# Designing an antibody Fv against ferrous iron transport protein A

The target is ferrous iron transport protein A from Verrucomicrobiales, and the binder is an antibody Fv with VH and VL chains.

Target sequence: MPPALADHRDSGNAMTLNQVKAGCDVQIRVLSGPSCDRLRDLGFCEELRIRKISDGRNLICSICGTRMAISRELADQVFVCPVG

Starting Fv: VH: EVKLHQSGAELVNPGASVKISCKAPGYTLTDVIIEWVKQRPGHGLEWIGEIDPGSGDINYNEKFKDKATFTADTSSNTAYMQLSSLTSDDSAVYYCAKDSVLYWGQGTTVTVSS VL: DIELTQSPSSMYASLGERVTITCKASQDIKKHLNWFQQKPGKSPKTLIYHANLLEDGVPSRFSGSGSGQDYSLIISSLEFEDMGIYYCLQDYGDAYTFGGGTKLELK

Predicted complex (target, then binder):
């Protein structure tokens, strides 16, 4: 089974979650990097809409109404596009 | 745009304490991480630390952990930094900032009299 | 702490000149680097975030580049209003740190 969306080629216009300004709603386009399985276990998946709440030493986001803190390193592996 | 508004200039005696306020009107404080930064002439900029009022998490730069204390009052939408045991080395402009220091308040000048 | 070495510490440049300011980190900071401009008596103003993203309202003559440990701020054609002090900041490490600053003066 070819996991083409796990291939980095489809993230061309997407930005990482770290690159998005706080307060923005975004949609996950692809998870790409060594921690993708961990990100999926945390509830991150392609096409999910999430909200970036704040930036600091950790990135705070809202997933399905739940506030979650992730490291900047994990956030670099989440590729998103703005929604709206 | 977030506009951070800081309290006014302070002239204080050595050994005293001072408390600087930072308001973020138009935003809910629990949705912001507030950074604090020190600037002395000739010494550049130094990050003091940050507070996340939503979780209560506070992270101090080790250099400032015995000097600065962060608090937040979500009912007044105001973050605070208290500086204790003031010396002439504490004379500086202090800034609050938001979102990994991307958006800055206007600064608060603290002058410790000699 | 992650050290940022900013170069040059000061420089003179002519109107219309291309200006490059560099910031070298002591370790890979994964493009977690911001650039600020500060004019006398004013608070710093963000120019560039995440190494190469232009802040809203900042003139397009400003750009940023770099990855890993090596980062640059570029002013493609210097204008009089660009005089001031420029700082880089890394927000990757446990403690955020600033470069030492670059004072840009008119030649």
């Amino acid at each position: 089974m070819p996991p083409a969306l796990a291939d980095h080629r489809d993230s061309g216009n997407a930005m990482t979650l770290n690159q998005v300004k706080a307060g923005c709603d975004v949609q996950i386009r692809v998870l790409s990097g060594p921690s993708c399985d961990r990100l999926r276990d945390l509830g991150f998946c392609e096409e999910l809409r999430i909200r970036k709440i704040s930036d600091g030493r950790n990135l705070i986001c809202s997933i399905c109404g739940t506030r979650m803190a992730i490291s900047r390193e994990l956030a670099d592996q989440v590729f998103v596009c703005p929604v709206g | 745009e977030v506009k951070l508004h800081q309290s006014g200039a302070e002239l204080v005696n050595p050994g005293a304490s001072v408390k600087i306020s930072c308001k973020a009107p138009g935003y809910t404080l629990t949705d912001v991480i507030i950074e604090w930064v020190k600037q002395r002439p000739g010494h550049g900029l130094e990050w003091i630390g940050e507070i996340d009022p939503g979780s209560g998490d506070i992270n101090y730069n080790e250099k400032f952990k015995d000097k600065a204390t962060f608090t937040a009052d979500t009912s007044s939408n105001t973050a605070y930094m208290q500086l204790s045991s003031l010396t002439s080395d504490d004379s500086a402009v202090y800034y609050c900032a938001k979102d990994s220091v991307l958006y800055w308040g206007q600064g608060t000048t603290v002058t410790v009299s000699s | 702490d992650i050290e940022l070495t900013q170069s040059p510490s000061s420089m003179y440049a002519s109107l219309g000149e291309r200006v490059t300011i560099t910031c070298k980190a002591s370790q890979d900071i994964k493009k977690h680097l911001n650039w600020f401009q500060q004019k006398p008596g004013k608070s710093p103003k963000t120019l560039i975030y995440h190494a190469n993203l232009l802040e809203d309202g900042v003139p397009s003559r400003f750009s940023g580049s770099g990855s890993g440990q090596d980062y640059s701020l570029i002013i493609s054609s210097l204008e009089f209003e660009d005089m001031g002090i420029y700082y880089c900041l890394q927000d990757y490490g446990d403690a955020y740190t600033f470069g030492g600053g670059t004072k840009l003066e008119l030649k």

The site spans loops bearing Asn18, Gln19, Lys21, Gly56 and Arg57, strands bearing Ile53, Ser54, Asp55, Ile60 and Arg67, and a helical stretch with Arg72 and Asp76. Binder residues are marked VH or VL and numbered sequentially along each chain; unmarked residues are the target's.

All structures and binding effects here are computed, not measured. Each round modifies the reference, the best design so far.

## Round 1: VH E50K/N59K

In CDR-H2, VH Glu50 lies against Gly56 and Arg57, and both it and VH Asn59 hydrogen-bond to Arg57. With lysine at both positions, which binds more tightly, variant or reference?

The reference is predicted to, so it stays. Neither lysine finds a lasting contact, and the pose shifts. Positive charges beside Arg57 probably repel it.

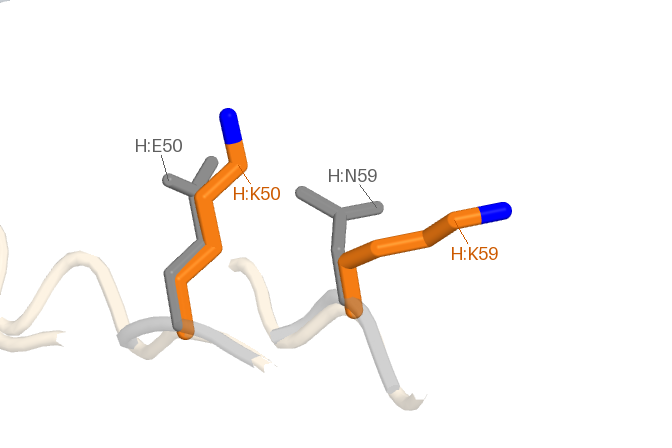
VH E50K/N59K, with the old binder laid onto the new pose, old side chains gray and new ones orange; target residues, blue in close-ups, are too distant to appear. These views use one predicted model apiece and draw its polar contacts as dashes; the description keeps to bonds found in a majority of the models.

## Round 2: VL D94W

VL Asp94 in CDR-L3 meets Arg57 through packing, a salt bridge and a backbone hydrogen bond. Does binding go down with tryptophan here?

No, predicted binding stays about level, and the reference stands. Tryptophan keeps the packing and backbone bond but loses the salt bridge, and VH Asn59 loses its bond to Arg57. The acid seems dispensable.

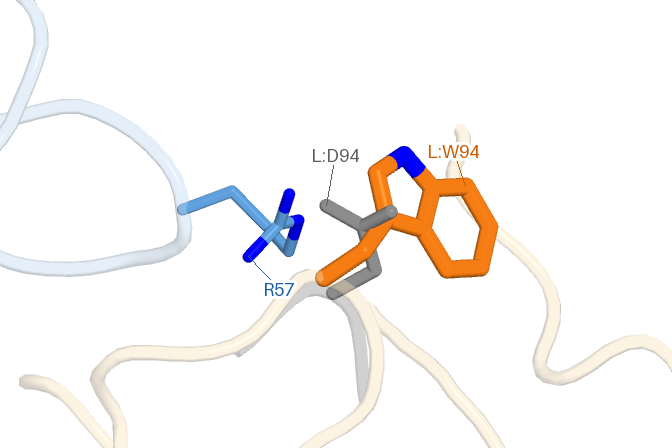
VL D94W beside target Arg57.

## Round 3: VL G93I

VL Gly93 in CDR-L3 has no stable contact with the target. Does isoleucine reduce affinity?

No, predicted affinity increases, and this becomes the reference. Isoleucine makes no stable contact either, but VL Asp91 gains a backbone hydrogen bond to Arg72, while VL Asp94 loses its salt bridge. The branched residue may favor a useful loop shape.

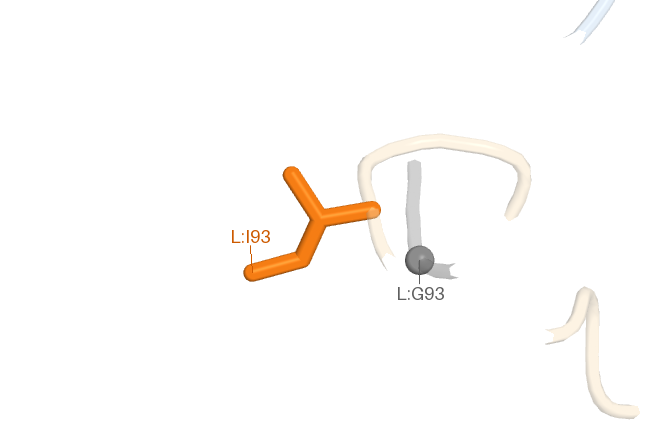
VL G93I, with no target residue near enough to draw.

## Round 4: VH L102M

VH Leu102 in CDR-H3 makes no lasting target contact. Might methionine be expected to bind more poorly?

No, binding should be similar, so leucine stays. Methionine only grazes Lys21, and VH Tyr103 loses its hydrogen bond to that lysine.

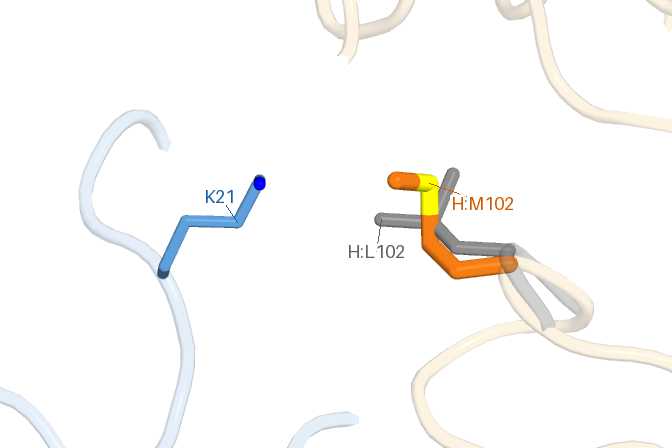
VH L102M near target Lys21.

## Round 5: VH D31S with VL H32R

VH Asp31 in CDR-H1 rests on Ile53. VL His32 in CDR-L1 lies against Asn18 and Arg72 and hydrogen-bonds to Asp76. Is this pair of replacements worth pursuing?

No, predicted binding is far worse, and the pair is dropped. The variant cannot be placed reliably on the target, so its contacts are unknown. An arginine might crowd and repel Arg72, but neither replacement is tested alone.

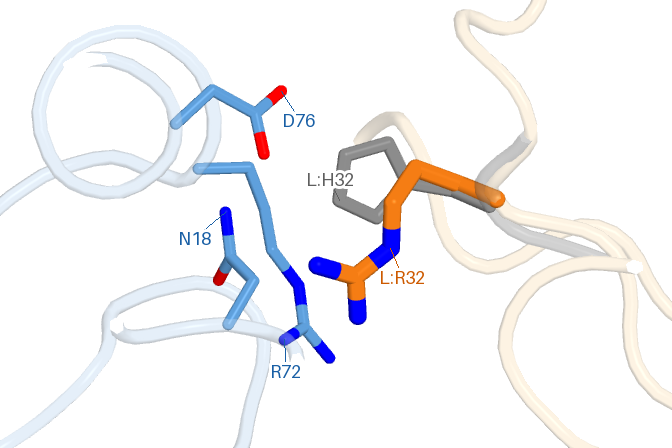
VL H32R laid onto the earlier design's pose, with target Asn18, Arg72 and Asp76.

## Round 6: VL H32Q/Y49E

VL His32 still contacts Asn18, Arg72 and Asp76, while framework VL Tyr49 rests against Lys21. With glutamine and glutamate in their places, which design binds more tightly?

The reference, by a wide predicted margin, so it remains. Glutamine keeps only the Arg72 contact, and glutamate lands near the like-charged Asp55. VH Ile33 also loses its packing from Ser54 to Gly56. Repulsion and the missing Asp76 bond could both contribute.

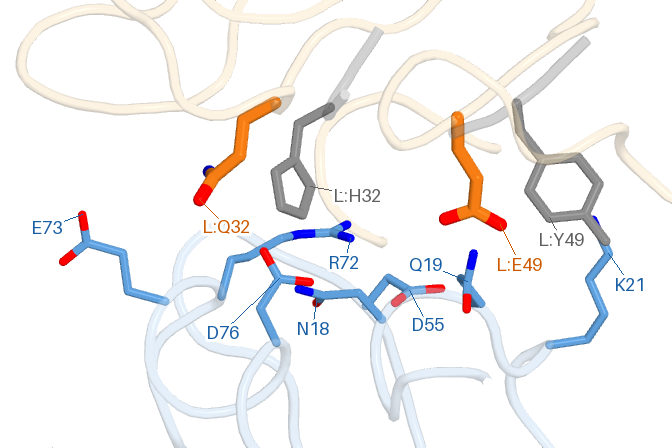
VL H32Q/Y49E amid target residues including Asn18, Lys21, Asp55, Arg72 and Asp76.

## Round 7: VH G54A with VL H50L

VH Gly54 in CDR-H2 brushes Arg67, and VL His50 in CDR-L2 leans on Gln19. Does binding fall with alanine and leucine?

Yes, predicted binding falls, and both are discarded. Alanine packs against Arg67 and leucine against Asn18 and Gln19, while VH Ile33 loses Ser54. The added packing does not explain the decline; these polar surroundings may suit greasy side chains poorly.

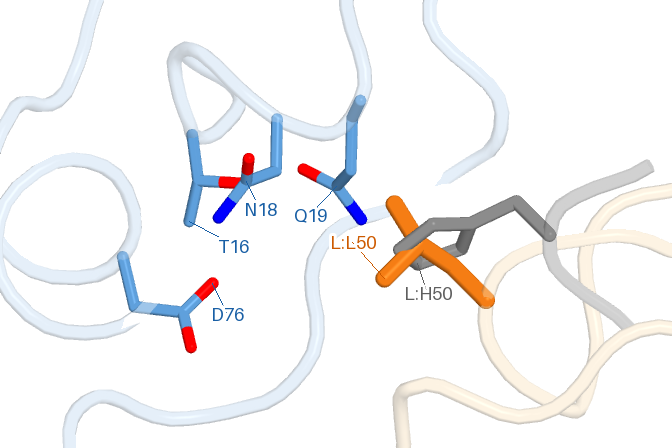
VL H50L with target Thr16, Asn18, Gln19 and Asp76.

## Round 8: VL L53Q

VL Leu53 in CDR-L2 also rests on Gln19. Does glutamine reduce affinity?

Yes, computed affinity decreases, so leucine is kept. Glutamine merely skims Met15 and Gln19, although VL His50 gains contact with Asn18. Leucine probably covers Gln19 better than a flexible polar side chain does.

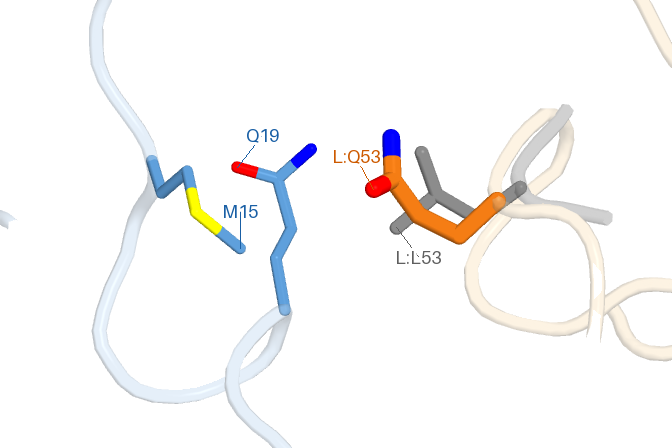
VL L53Q near target Met15 and Gln19.

## Round 9: VL Y49W

VL Tyr49, the framework residue just before CDR-L2, lies against Lys21. Might tryptophan bind more poorly?

No, it should bind better, and it joins the reference. Tryptophan spans Gln19, Val20 and Lys21, and VL His50 reaches Asn18. The broader ring likely covers more of this loop while still supporting the lysine's hydrocarbon stem.

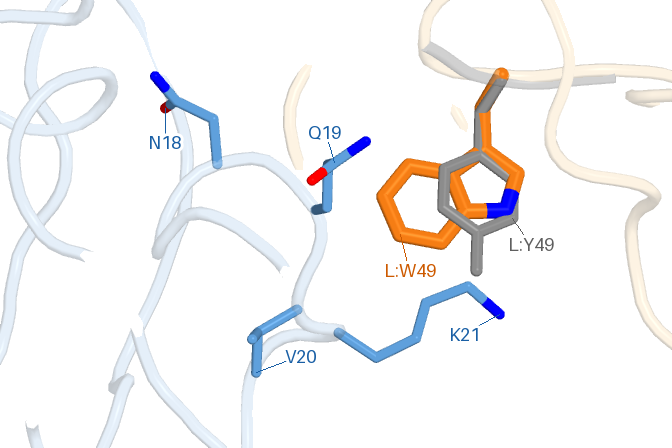
VL Y49W with target Asn18, Gln19, Val20 and Lys21.

## Round 10: VL D94N/Y96F

In CDR-L3, VL Asp94 now has just a backbone hydrogen bond with Arg57. VL Tyr96 packs against Arg57 and hydrogen-bonds to the backbone of Gly56 and Arg57. Are asparagine and phenylalanine worth pursuing?

Yes, modelled binding improves, and both are carried forward. Asparagine hardly reaches Arg57, while phenylalanine lies against Gly56 and Arg57. VH Asn59 regains its Arg57 bond, and VH Ser100 gains one to the Gly56 backbone. Removing the tyrosine hydroxyl may make room for that serine, though the replacements' effects cannot be separated.

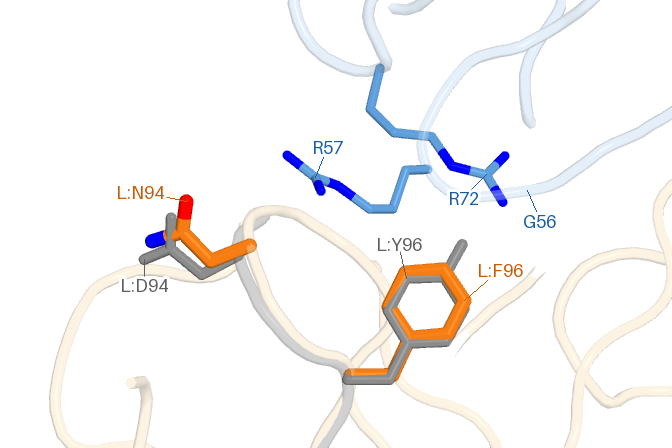
VL D94N/Y96F with target Gly56, Arg57 and Arg72.

## Round 11: VL E55Q/F96Y

VL Glu55 in CDR-L2 forms a salt bridge with Lys21, and VL Phe96 covers Gly56 and Arg57. With glutamine and tyrosine there, does the variant or the reference bind more tightly?

Predictions favor the reference, which is retained. Glutamine hydrogen-bonds to Lys21, and VL Asp56 picks up a salt bridge to it. Tyrosine recovers its backbone bonds as VH Ser100 loses its bond to Gly56, suggesting that they compete. Either replacement could account for the decline.

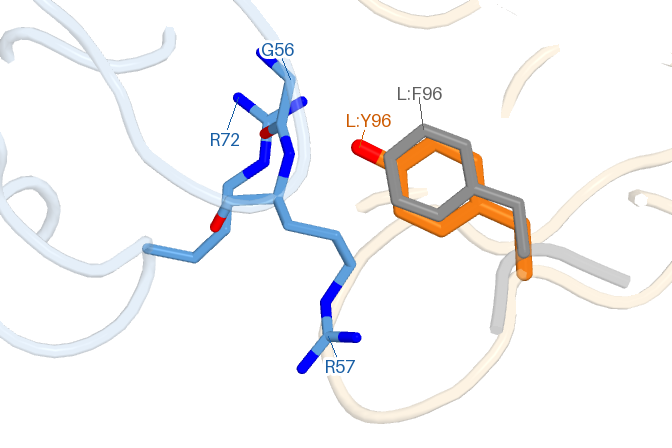
VL F96Y with target Gly56, Arg57 and Arg72.

## Round 12: VH D99G

VH Asp99 in CDR-H3 lightly touches Ala22, Ser54 and Asp55. Does binding go down with glycine?

Yes, it is predicted to, and aspartate stays. Glycine only grazes Asp55. Such faint contacts explain little; glycine may loosen the loop carrying VH Ser100.

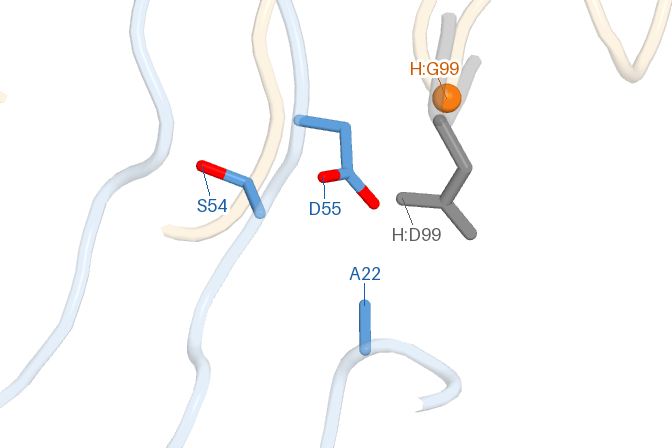
VH D99G near target Ala22, Ser54 and Asp55.

## Round 13: VH N59Q/L102M

VH Asn59 packs against Arg57 and hydrogen-bonds to it, while VH Leu102 has no stable contact. Do glutamine and methionine reduce affinity?

No, predicted affinity seems steady, and neither is adopted. Glutamine preserves the Arg57 interactions, so either amide appears to fit. Methionine brushes Lys21, which gains a salt bridge from VL Asp56.

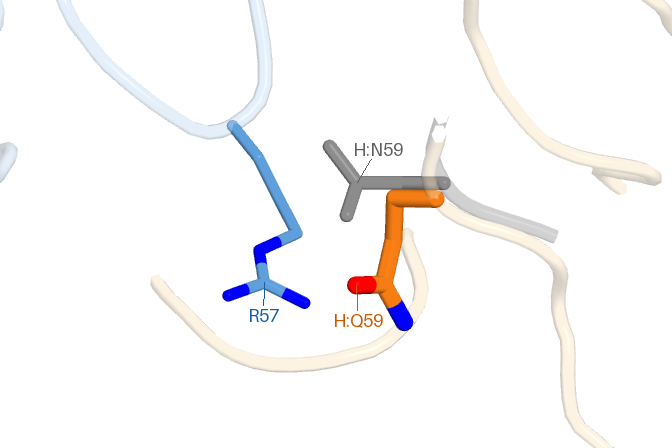
VH N59Q beside target Arg57.

## Round 14: VH L102M

VH Leu102, still without a lasting contact, now becomes methionine alone in the current reference. Might this variant bind more poorly?

No, similar binding is expected, and the reference is unchanged. The faint Lys21 contact and the VL Asp56 salt bridge recur without evident benefit.

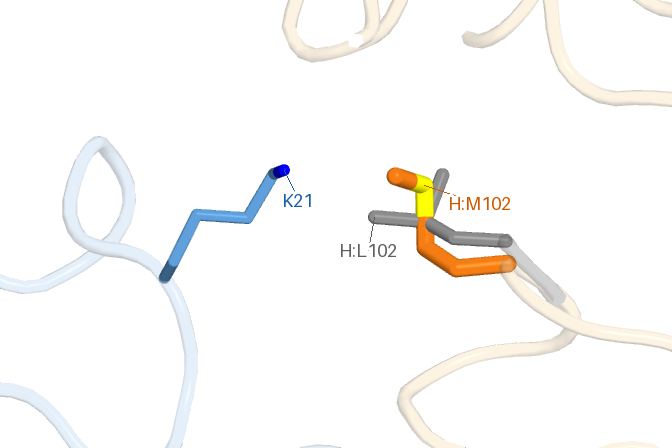
VH L102M with target Lys21.

## Round 15: VH I33T

VH Ile33 in CDR-H1 covers Ser54, Asp55, Gly56 and Ile60. Is threonine worth pursuing?

Not for binding, which is predicted to be about the same, so isoleucine remains. Threonine hydrogen-bonds to Ser54, and VH Asp31 gains a salt bridge with Arg67. These polar contacts may offset the lost packing.

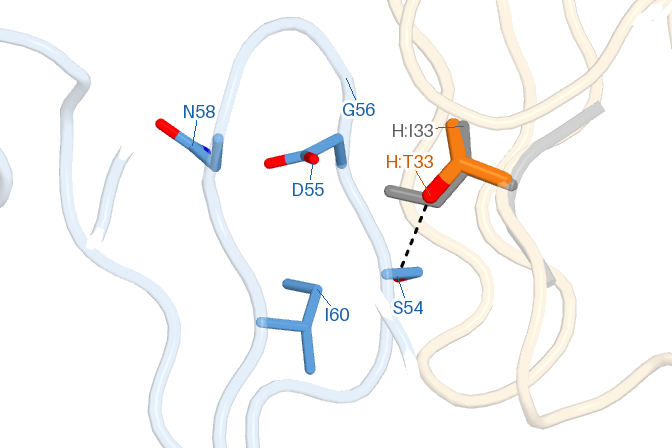
VH I33T with target Ser54, Asp55, Gly56, Asn58 and Ile60.

## The resulting design

The best design carries VL Y49W/G93I/D94N/Y96F with VH unchanged. It is predicted to bind far better than the starting Fv, with a confidently modelled interface.

Final Fv: VH: EVKLHQSGAELVNPGASVKISCKAPGYTLTDVIIEWVKQRPGHGLEWIGEIDPGSGDINYNEKFKDKATFTADTSSNTAYMQLSSLTSDDSAVYYCAKDSVLYWGQGTTVTVSS VL: DIELTQSPSSMYASLGERVTITCKASQDIKKHLNWFQQKPGKSPKTLIWHANLLEDGVPSRFSGSGSGQDYSLIISSLEFEDMGIYYCLQDYINAFTFGGGTKLELK

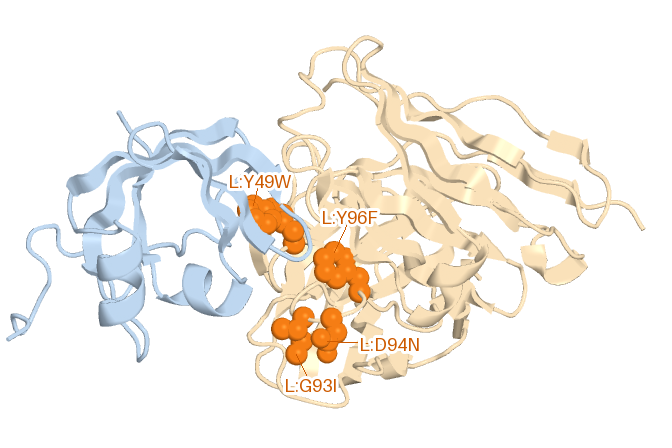
The whole final complex, with the target pale blue, the binder pale orange and side chains that differ from the start as orange spheres.

## What this target wants

The predictions favor acidic and polar partners for the target's basic residues: VL Glu55 and VH Tyr103 at Lys21, VH Asp52 at Arg67, VL Asp91 at Arg72, and VH Glu50 with an amide at VH 59 around Arg57.

They also favor a broad aromatic at VL 49 and leucine at VL 53 over the Gln19 loop. In CDR-L3, they prefer isoleucine at VL 93 and asparagine at VL 94 paired with phenylalanine at VL 96, with VH Ser100 bonding to Gly56 nearby. VH 33 accepts isoleucine or threonine, and VH 102 leucine or methionine.

The predictions argue against lysines facing Arg57 and glycine at VH 99. On the evidence of paired replacements only, they also discourage an acid at VL 49, near Asp55, and the loss of VL His32 beside Asp76.